# Substitutions in a nanobody against a rhodanese-like protein

The target was a rhodanese-like domain-containing protein from Aquitalea.

Target sequence: MKHLFGALLGGVTAAAFAHRLLSGSSRLVIDVSSSEEFHAEHIPGARSLPLEQLEQQAASTIPTPETPFTLYCRTGERARLAAARLRSLGYTHIESVSGMHEAMQKLHQLL

Starting nanobody, numbered sequentially along the chain: QVQLQESGGGLVQPGGSLRLSCAASGTIFSLSWMGWYRQAPGKERELVASIHPLAPPNYAESVEGRFTISRDNVKNTLYLQMNSLKPEDTAMYYCRDYGTDSWGQGTQVTVSS

Predicted structure:
Amino acid sequence: MKHLFGALLGGVTAAAFAHRLLSGSSRLVIDVSSSEEFHAEHIPGARSLPLEQLEQQAASTIPTPETPFTLYCRTGERARLAAARLRSLGYTHIESVSGMHEAMQKLHQLL
Amino acid sequence: QVQLQESGGGLVQPGGSLRLSCAASGTIFSLSWMGWYRQAPGKERELVASIHPLAPPNYAESVEGRFTISRDNVKNTLYLQMNSLKPEDTAMYYCRDYGTDSWGQGTQVTVSS
């Protein structure tokens, strides 16, 4: 966990990474892992939206149906299920669906 | 399969009001986003408003304060109340169900003196 952050963030602190992620107007990153998994480890700046709570909480987390966002969980399996569900709820702009490691790599390269 | 039928368009003078309706048939998931779009001649289709039962509605800046989107889940009908209409609001108006990516055929709104 600690080693994963350091390697993927290129030595940038979690706080600095979160600040860069959140200062962009369109970088919504969503963790669909369980609340317990999210609190144990998550991408700095990500928002928690557990798969089991999508119908009730997606609209408060993703403000419009066209809002672009990245969707991830620990290994990617929950994220794929969440993506299918979110599409059926009307979310049209899921930029990527992956495990945490791949999501961190992609975000690091973009920021 | 969802089918969407808009109605309520017409010719109206500047400053007038219209209420558009979109009757939905088939299975619509009640927690799906729905919305109104419009397309003026020679322009791209643009979002006017979107609604979800668990979120505040969203409005294009050009219509905020003048238009109100609402939804009746019992009747499966989406509404757009359009007040203080301007010539710039002249367009074909389309209803959309985001969950099924379904569109109606549109209803014409013309604002002219």
């Amino acid at each position: 966990m600690k080693h994963l952050f350091g390697a993927l963030l290129g030595g940038v602190t979690a706080a600095a990474f979160a600040h860069r992620l959140l200062s962009g107007s369109s970088r919504l990153v969503i963790d669909v892992s369980s609340s317990e998994e999210f609190h144990a480890e998550h991408i700095p700046g990500a928002r928690s939206l557990p798969l089991e709570q999508l119908e009730q909480q997606a609209a408060s987390t993703i403000p419009t149906p066209e809002t672009p966002f990245t969707l991830y969980c620990r290994t990617g399996e929950r994220a794929r299920l969440a993506a299918a569900r979110l599409r059926s709820l009307g979310y049209t702009h899921i930029e990527s669906v992956s495990g945490m490691h791949e999501a961190m790599q992609k975000l690091h390269q973009l920021l | 399969q969802v089918q969407l039928q808009e109605s309520g368009g017409g010719l109206v003078q500047p400053g007038g009001s219209l209420r558009l309706s979109c009757a939905a048939s088939g299975t619509i998931f009640s927690l799906s986003w729905m919305g109104w779009y419009r397309q003026a001649p020679g322009k791209e289709r643009e979002l006017v408003a979107s609604i979800h039962p668990l979120a505040p509605p969203n409005y294009a800046e050009s219509v905020e304060g003048r238009f109100t989107i609402s939804r009746d889940n019992v009747k499966n009908t989406l509404y757009l109340q359009m007040n203080s209409l301007k010539p710039e609001d002249t367009a074909m108006y389309y209803c959309r169900d985001y969950g099924t990516d379904s569109w109606g055929q549109g209803t014409q709104v013309t604002v002219s003196s």

All structures and binding effects described here were predicted by computation, and none was measured.

Step 1. F29→N replaced a CDR1 phenylalanine that had no consistent contact with the target. The variant ranked better than the starting nanobody and was carried forward. N29 only grazed target S88 and L89, while binder N58 lost its hydrogen bond to the backbone of target P63. These contacts did not explain the gain.

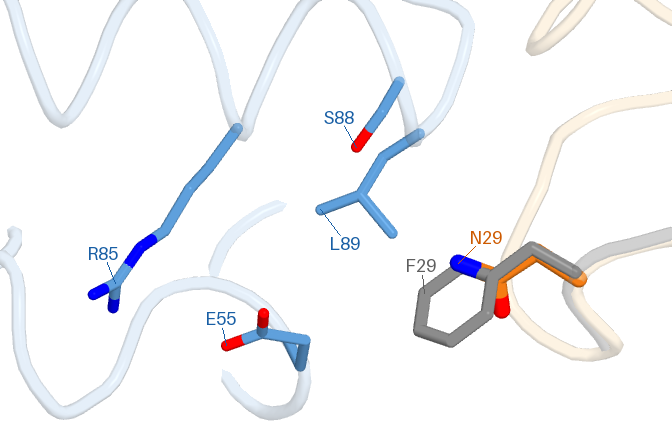
F29→N near target E55, R85, S88 and L89, with the old side chain in gray, the new one in orange and target residues in blue. Only one of the repeated predictions is pictured each time, with dashes for its possible hydrogen bonds; the text follows the consensus of the predictions, so the two can differ.

Step 2. Y98→Q changed a CDR3 tyrosine that lay against target P65, E66 and G90 and hydrogen-bonded to E66. The substitution was predicted to impair binding severely. Glutamine still reached P65 and G90 but not E66, and its flexible, polar side chain probably made a poorer cover for that patch than the ring had.

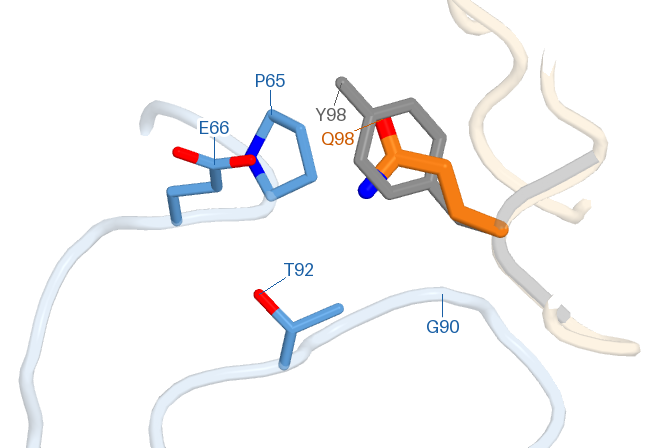
Y98→Q beside target P65, E66, G90 and T92.

Step 3. W33→Y + N58→P altered CDR1 and CDR2 together. W33 had rested on target P63, T64, P65 and Y91, with a hydrogen bond to Y91 and a backbone-to-backbone one to L89; N58 had touched target T64. The pair ranked far worse than the best design so far, and no reliable complex emerged. Losing the broad indole ring was a plausible cause, but the proline could also have been responsible.

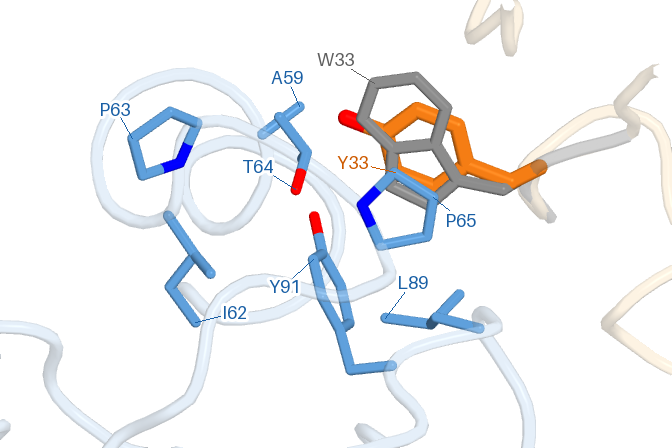
W33→Y among target P63, T64, P65, L89 and Y91.

Step 4. A55→L enlarged a CDR2 residue that just brushed target A59. This was predicted to diminish binding. Leucine reached target E55, A59 and L89, but the nanobody shifted. Binder W33 and L47 found new contacts, while L31, S32 and W33 lost their packing against target E55, L89 and P63, respectively. The extra bulk seemed to push the binder into a less favorable fit.

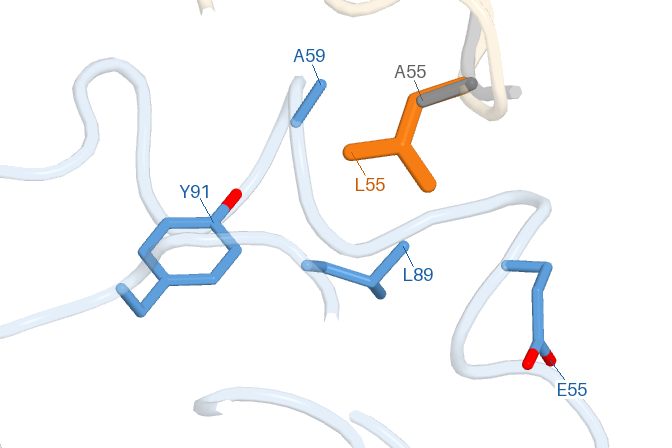
A55→L with target E55, A59, L89 and Y91, the old binder overlaid on the new pose.

Step 5. Y98→I returned to the tyrosine that covered target P65, E66 and G90 and hydrogen-bonded to E66. It was predicted to improve binding and joined N29 in the best design so far. Isoleucine touched P65 and G90. Binder W33 gained contact with G90, framework L47 met E66, and N58 regained its bond to the target P63 backbone, although both position 98 and framework Y37 lost their bonds to E66. Since glutamine had reached the same residues as isoleucine, nonpolar packing probably mattered more here than bonding to E66.

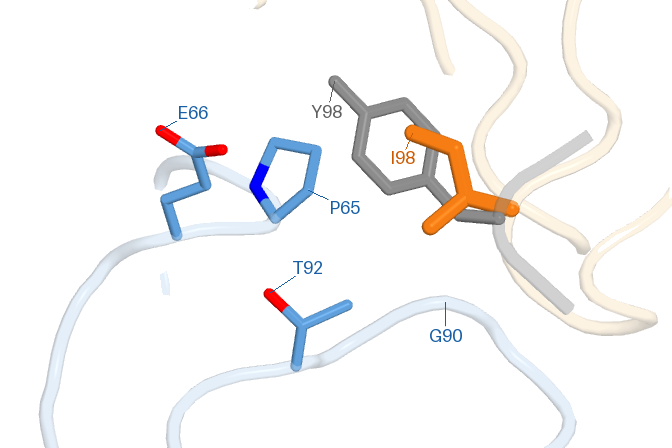
Y98→I beside target P65, E66, G90 and T92.

Step 6. S50→M lengthened a small CDR2 residue that sat against target P65. The design ranked far worse and could not be placed on the target with confidence. There was probably too little room beside the proline ring for methionine.

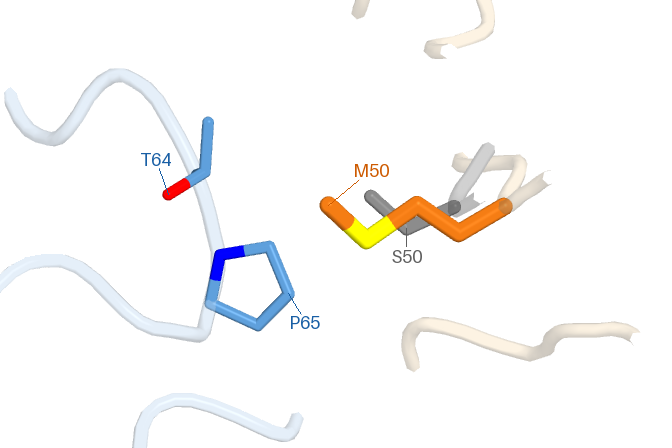
S50→M next to target T64 and P65.

Step 7. G99→R put a long, charged side chain on a CDR3 glycine that skimmed target R87, S88, L89 and G90. It was predicted to diminish binding sharply, and the binding geometry became uncertain. Crowding at the end of the target helix, or loss of glycine's backbone freedom, could have been the cause.

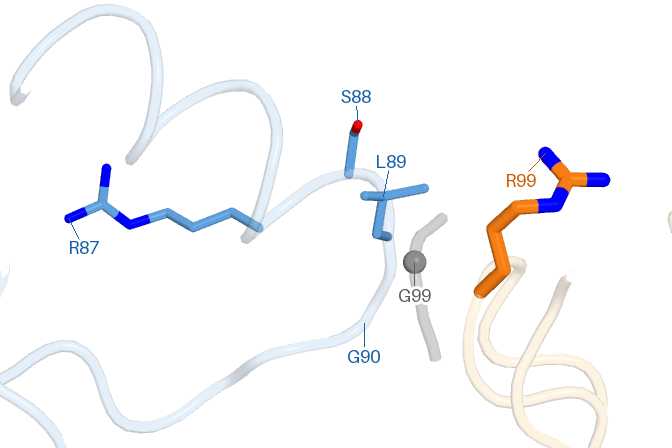
G99→R facing target R87, S88, L89 and G90.

Step 8. N58→F replaced the CDR2 asparagine that touched target T64 and hydrogen-bonded to the backbone of P63. The result ranked worse. Phenylalanine kept the T64 contact without the bond, and a large nonpolar ring may have been a poor match for this partly polar stretch of loop.

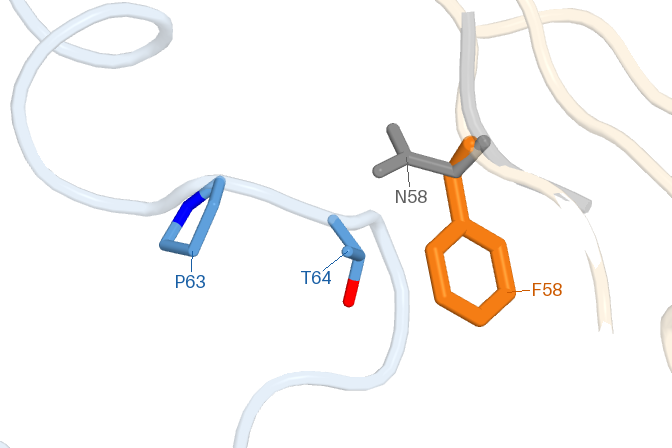
N58→F alongside target P63 and T64.

Step 9. G99→N placed a modest, neutral side chain where glycine lightly met target R87 through G90. This was predicted to impair binding greatly, with no dependable model of the complex. Arginine's charge and length were therefore unlikely to be the whole explanation in step 7.

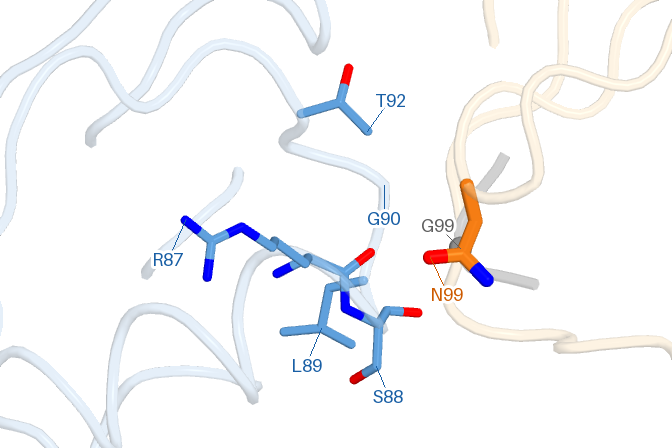
G99→N near target R87, S88, L89, G90 and T92.

Step 10. L31→M exchanged a CDR1 leucine that leaned on target E55. Predicted binding was essentially unchanged, and leucine stayed. Methionine made only glancing contact with target E55, Q56 and L89, suggesting that this position could accept either nonpolar chain.

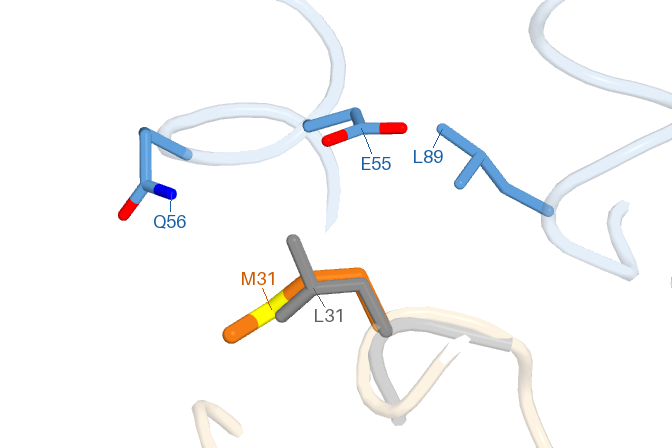
L31→M with target E55, Q56 and L89.

Step 11. I98→P + G99→W changed neighbors in CDR3, where isoleucine had covered target P65 and G90 and glycine had grazed R87 through G90. Together they ranked worse. W99 lay against target R85, S88 and L89 and formed a backbone-to-backbone hydrogen bond with S88, but P98 kept only G90. Binder W33 lost target P63, T64 and G90, while N58 picked up P65. The new contacts apparently did not repay the disturbance around W33, though neither substitution could be judged alone.

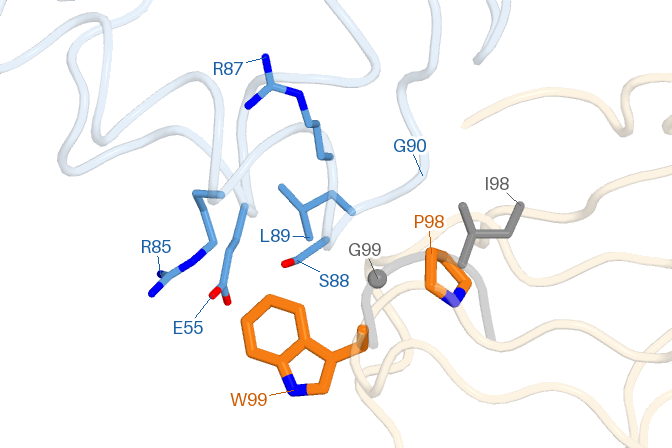
I98→P + G99→W with target R85, S88, L89 and G90, the old binder overlaid on the new pose.

Step 12. L54→P replaced the CDR2 leucine resting on Q56 in a target helix. The change was predicted to diminish binding heavily, and no convincing bound arrangement was found. Proline may have removed useful packing, distorted the loop next to binder P53, or both.

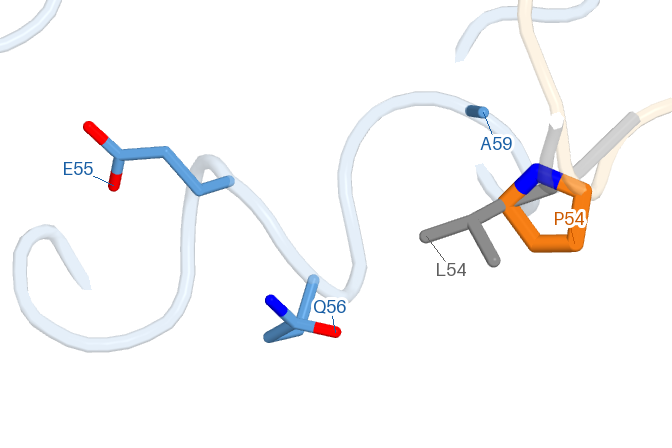
L54→P near target E55, Q56 and A59, the variant overlaid on the earlier design's pose.

Step 13. N58→T + T100→S paired two substitutions. N58 had touched target T64 and bonded to the P63 backbone, whereas T100 in CDR3 had no lasting target contact. The pair was predicted to boost binding, and both were carried forward. T58 kept the T64 contact without the hydrogen bond, and S100 still had no steady partner. The bond was evidently dispensable, but the contacts revealed neither the reason for the gain nor which substitution supplied it.

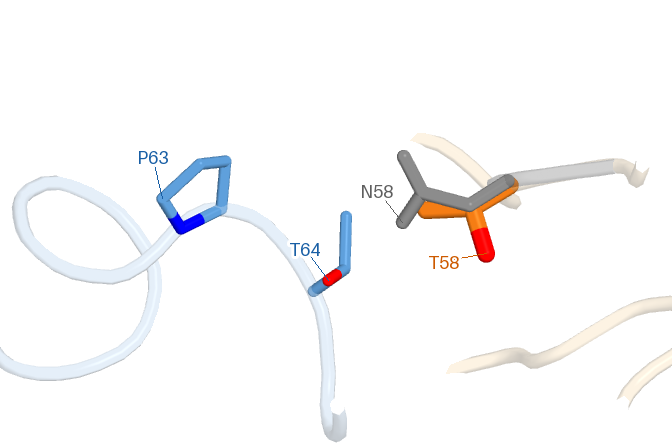
N58→T alongside target P63 and T64.

Step 14. N29→I + S32→P changed two CDR1 residues that brushed target S88 and L89, with S32 also grazing G90. This variant ranked far worse and had no trustworthy placement. Proline might have bent the backbone just before binder W33, although its effect could not be separated from the isoleucine's.

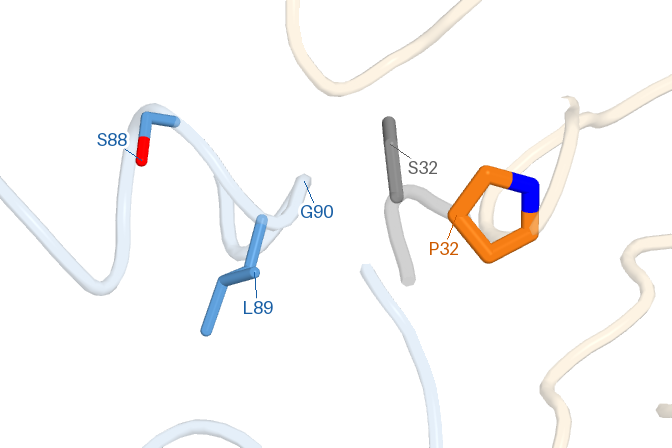
S32→P near target S88, L89 and G90, the variant overlaid on the earlier design's pose.

Step 15. G99→Y introduced an aromatic ring at the glycine skirting target R87 through G90. It was predicted to impair binding severely, leaving the complex unresolved. Charged, neutral polar and aromatic replacements had now fared alike on their own, which pointed to a need for glycine's small size or flexibility.

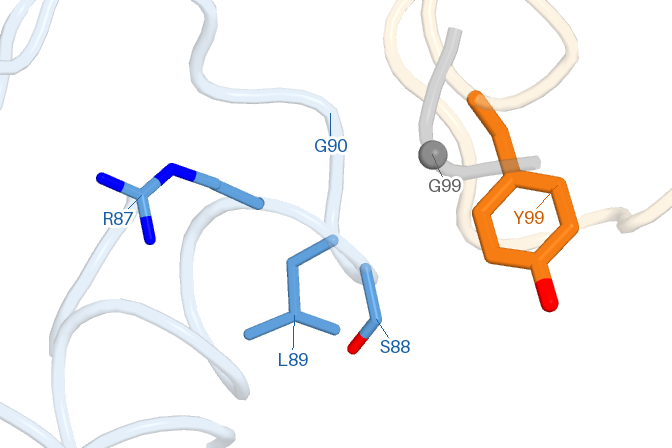
G99→Y facing target R87, S88, L89 and G90.

Step 16. H52→I replaced a CDR2 histidine that lay against target A59. The design ranked far worse, with no reliable interface to inspect. A branched aliphatic chain perhaps could not reproduce the fit of the flat, polar ring against the helix.

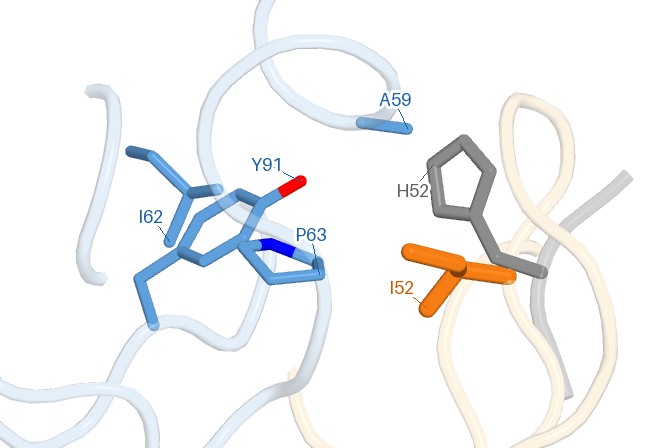
H52→I with target A59, I62, P63 and Y91, the variant overlaid on the earlier design's pose.

Step 17. G99→R was tried again at the glycine bordering target R87 through G90, now with T58 and S100 in the binder. Once more it ranked far worse and yielded no credible complex. Those substitutions had apparently done nothing to accommodate arginine.

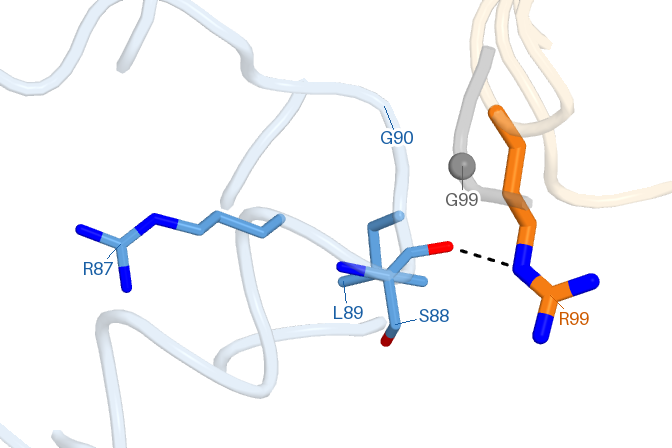
G99→R beside target R87, S88, L89 and G90.

Step 18. H52→W put a larger ring in place of the histidine touching target A59. This was predicted to diminish binding greatly, and the nanobody's position became uncertain. Together with step 16, it suggested that histidine's size or polarity mattered, and that aromatic character alone was not enough.

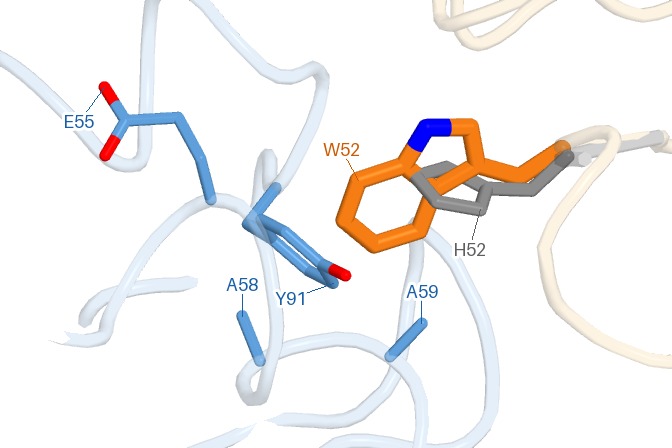
H52→W among target E55, A58, A59 and Y91.

Step 19. S32→T added a methyl group to the CDR1 serine that lightly touched target S88, L89 and G90. It ranked worse than the best design so far. Threonine nestled against L89 and hydrogen-bonded to its backbone, so the contacts did not account for the decline.

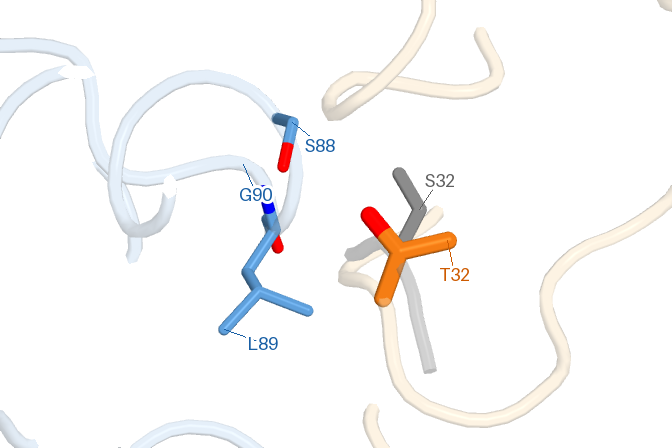
S32→T next to target S88, L89 and G90.

The best design overall came from step 13 and carried F29→N + N58→T + Y98→I + T100→S. It ranked far better than the starting nanobody, and its interface was predicted with confidence.

Final sequence: QVQLQESGGGLVQPGGSLRLSCAASGTINSLSWMGWYRQAPGKERELVASIHPLAPPTYAESVEGRFTISRDNVKNTLYLQMNSLKPEDTAMYYCRDIGSDSWGQGTQVTVSS

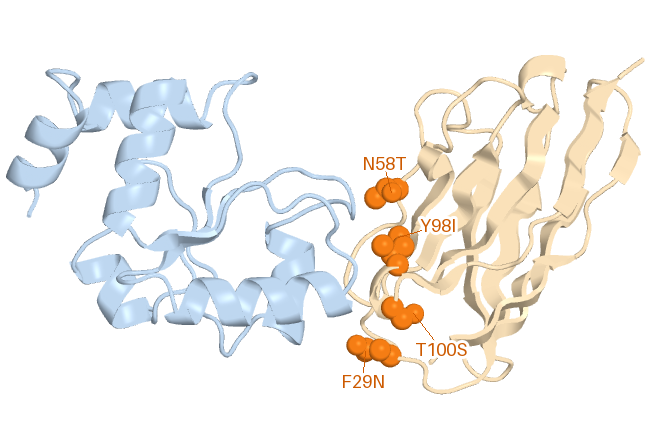
The final complex, with the target in pale blue, the binder in pale orange and the side chains that differ from the start as orange spheres.

For this target, the predictions favored a binder that covered the P63 to E66 loop and the nearby L89 to Y91 stretch. Binder W33 spanned both, combining broad packing with hydrogen bonds to target Y91 and the L89 backbone. Beside it, nonpolar isoleucine was the best residue tried at binder position 98, against target P65 and G90, while small S50 and framework L47 also met P65. Along the target helix, the favored set was histidine at binder 52 against A59, leucine at 54 against Q56, and leucine or methionine at 31 near E55. Small polar residues suited binder positions 29 and 58.

The predictions disfavored added bulk at binder positions 32, 50 and 55, a phenyl ring at 58, glutamine at 98, and every replacement tried for H52 or G99. All variants with a new proline also ranked worse, though most carried a second substitution. Extra contacts or hydrogen bonds did not by themselves mean better predicted binding, and the designs that advanced all preserved the packing around W33.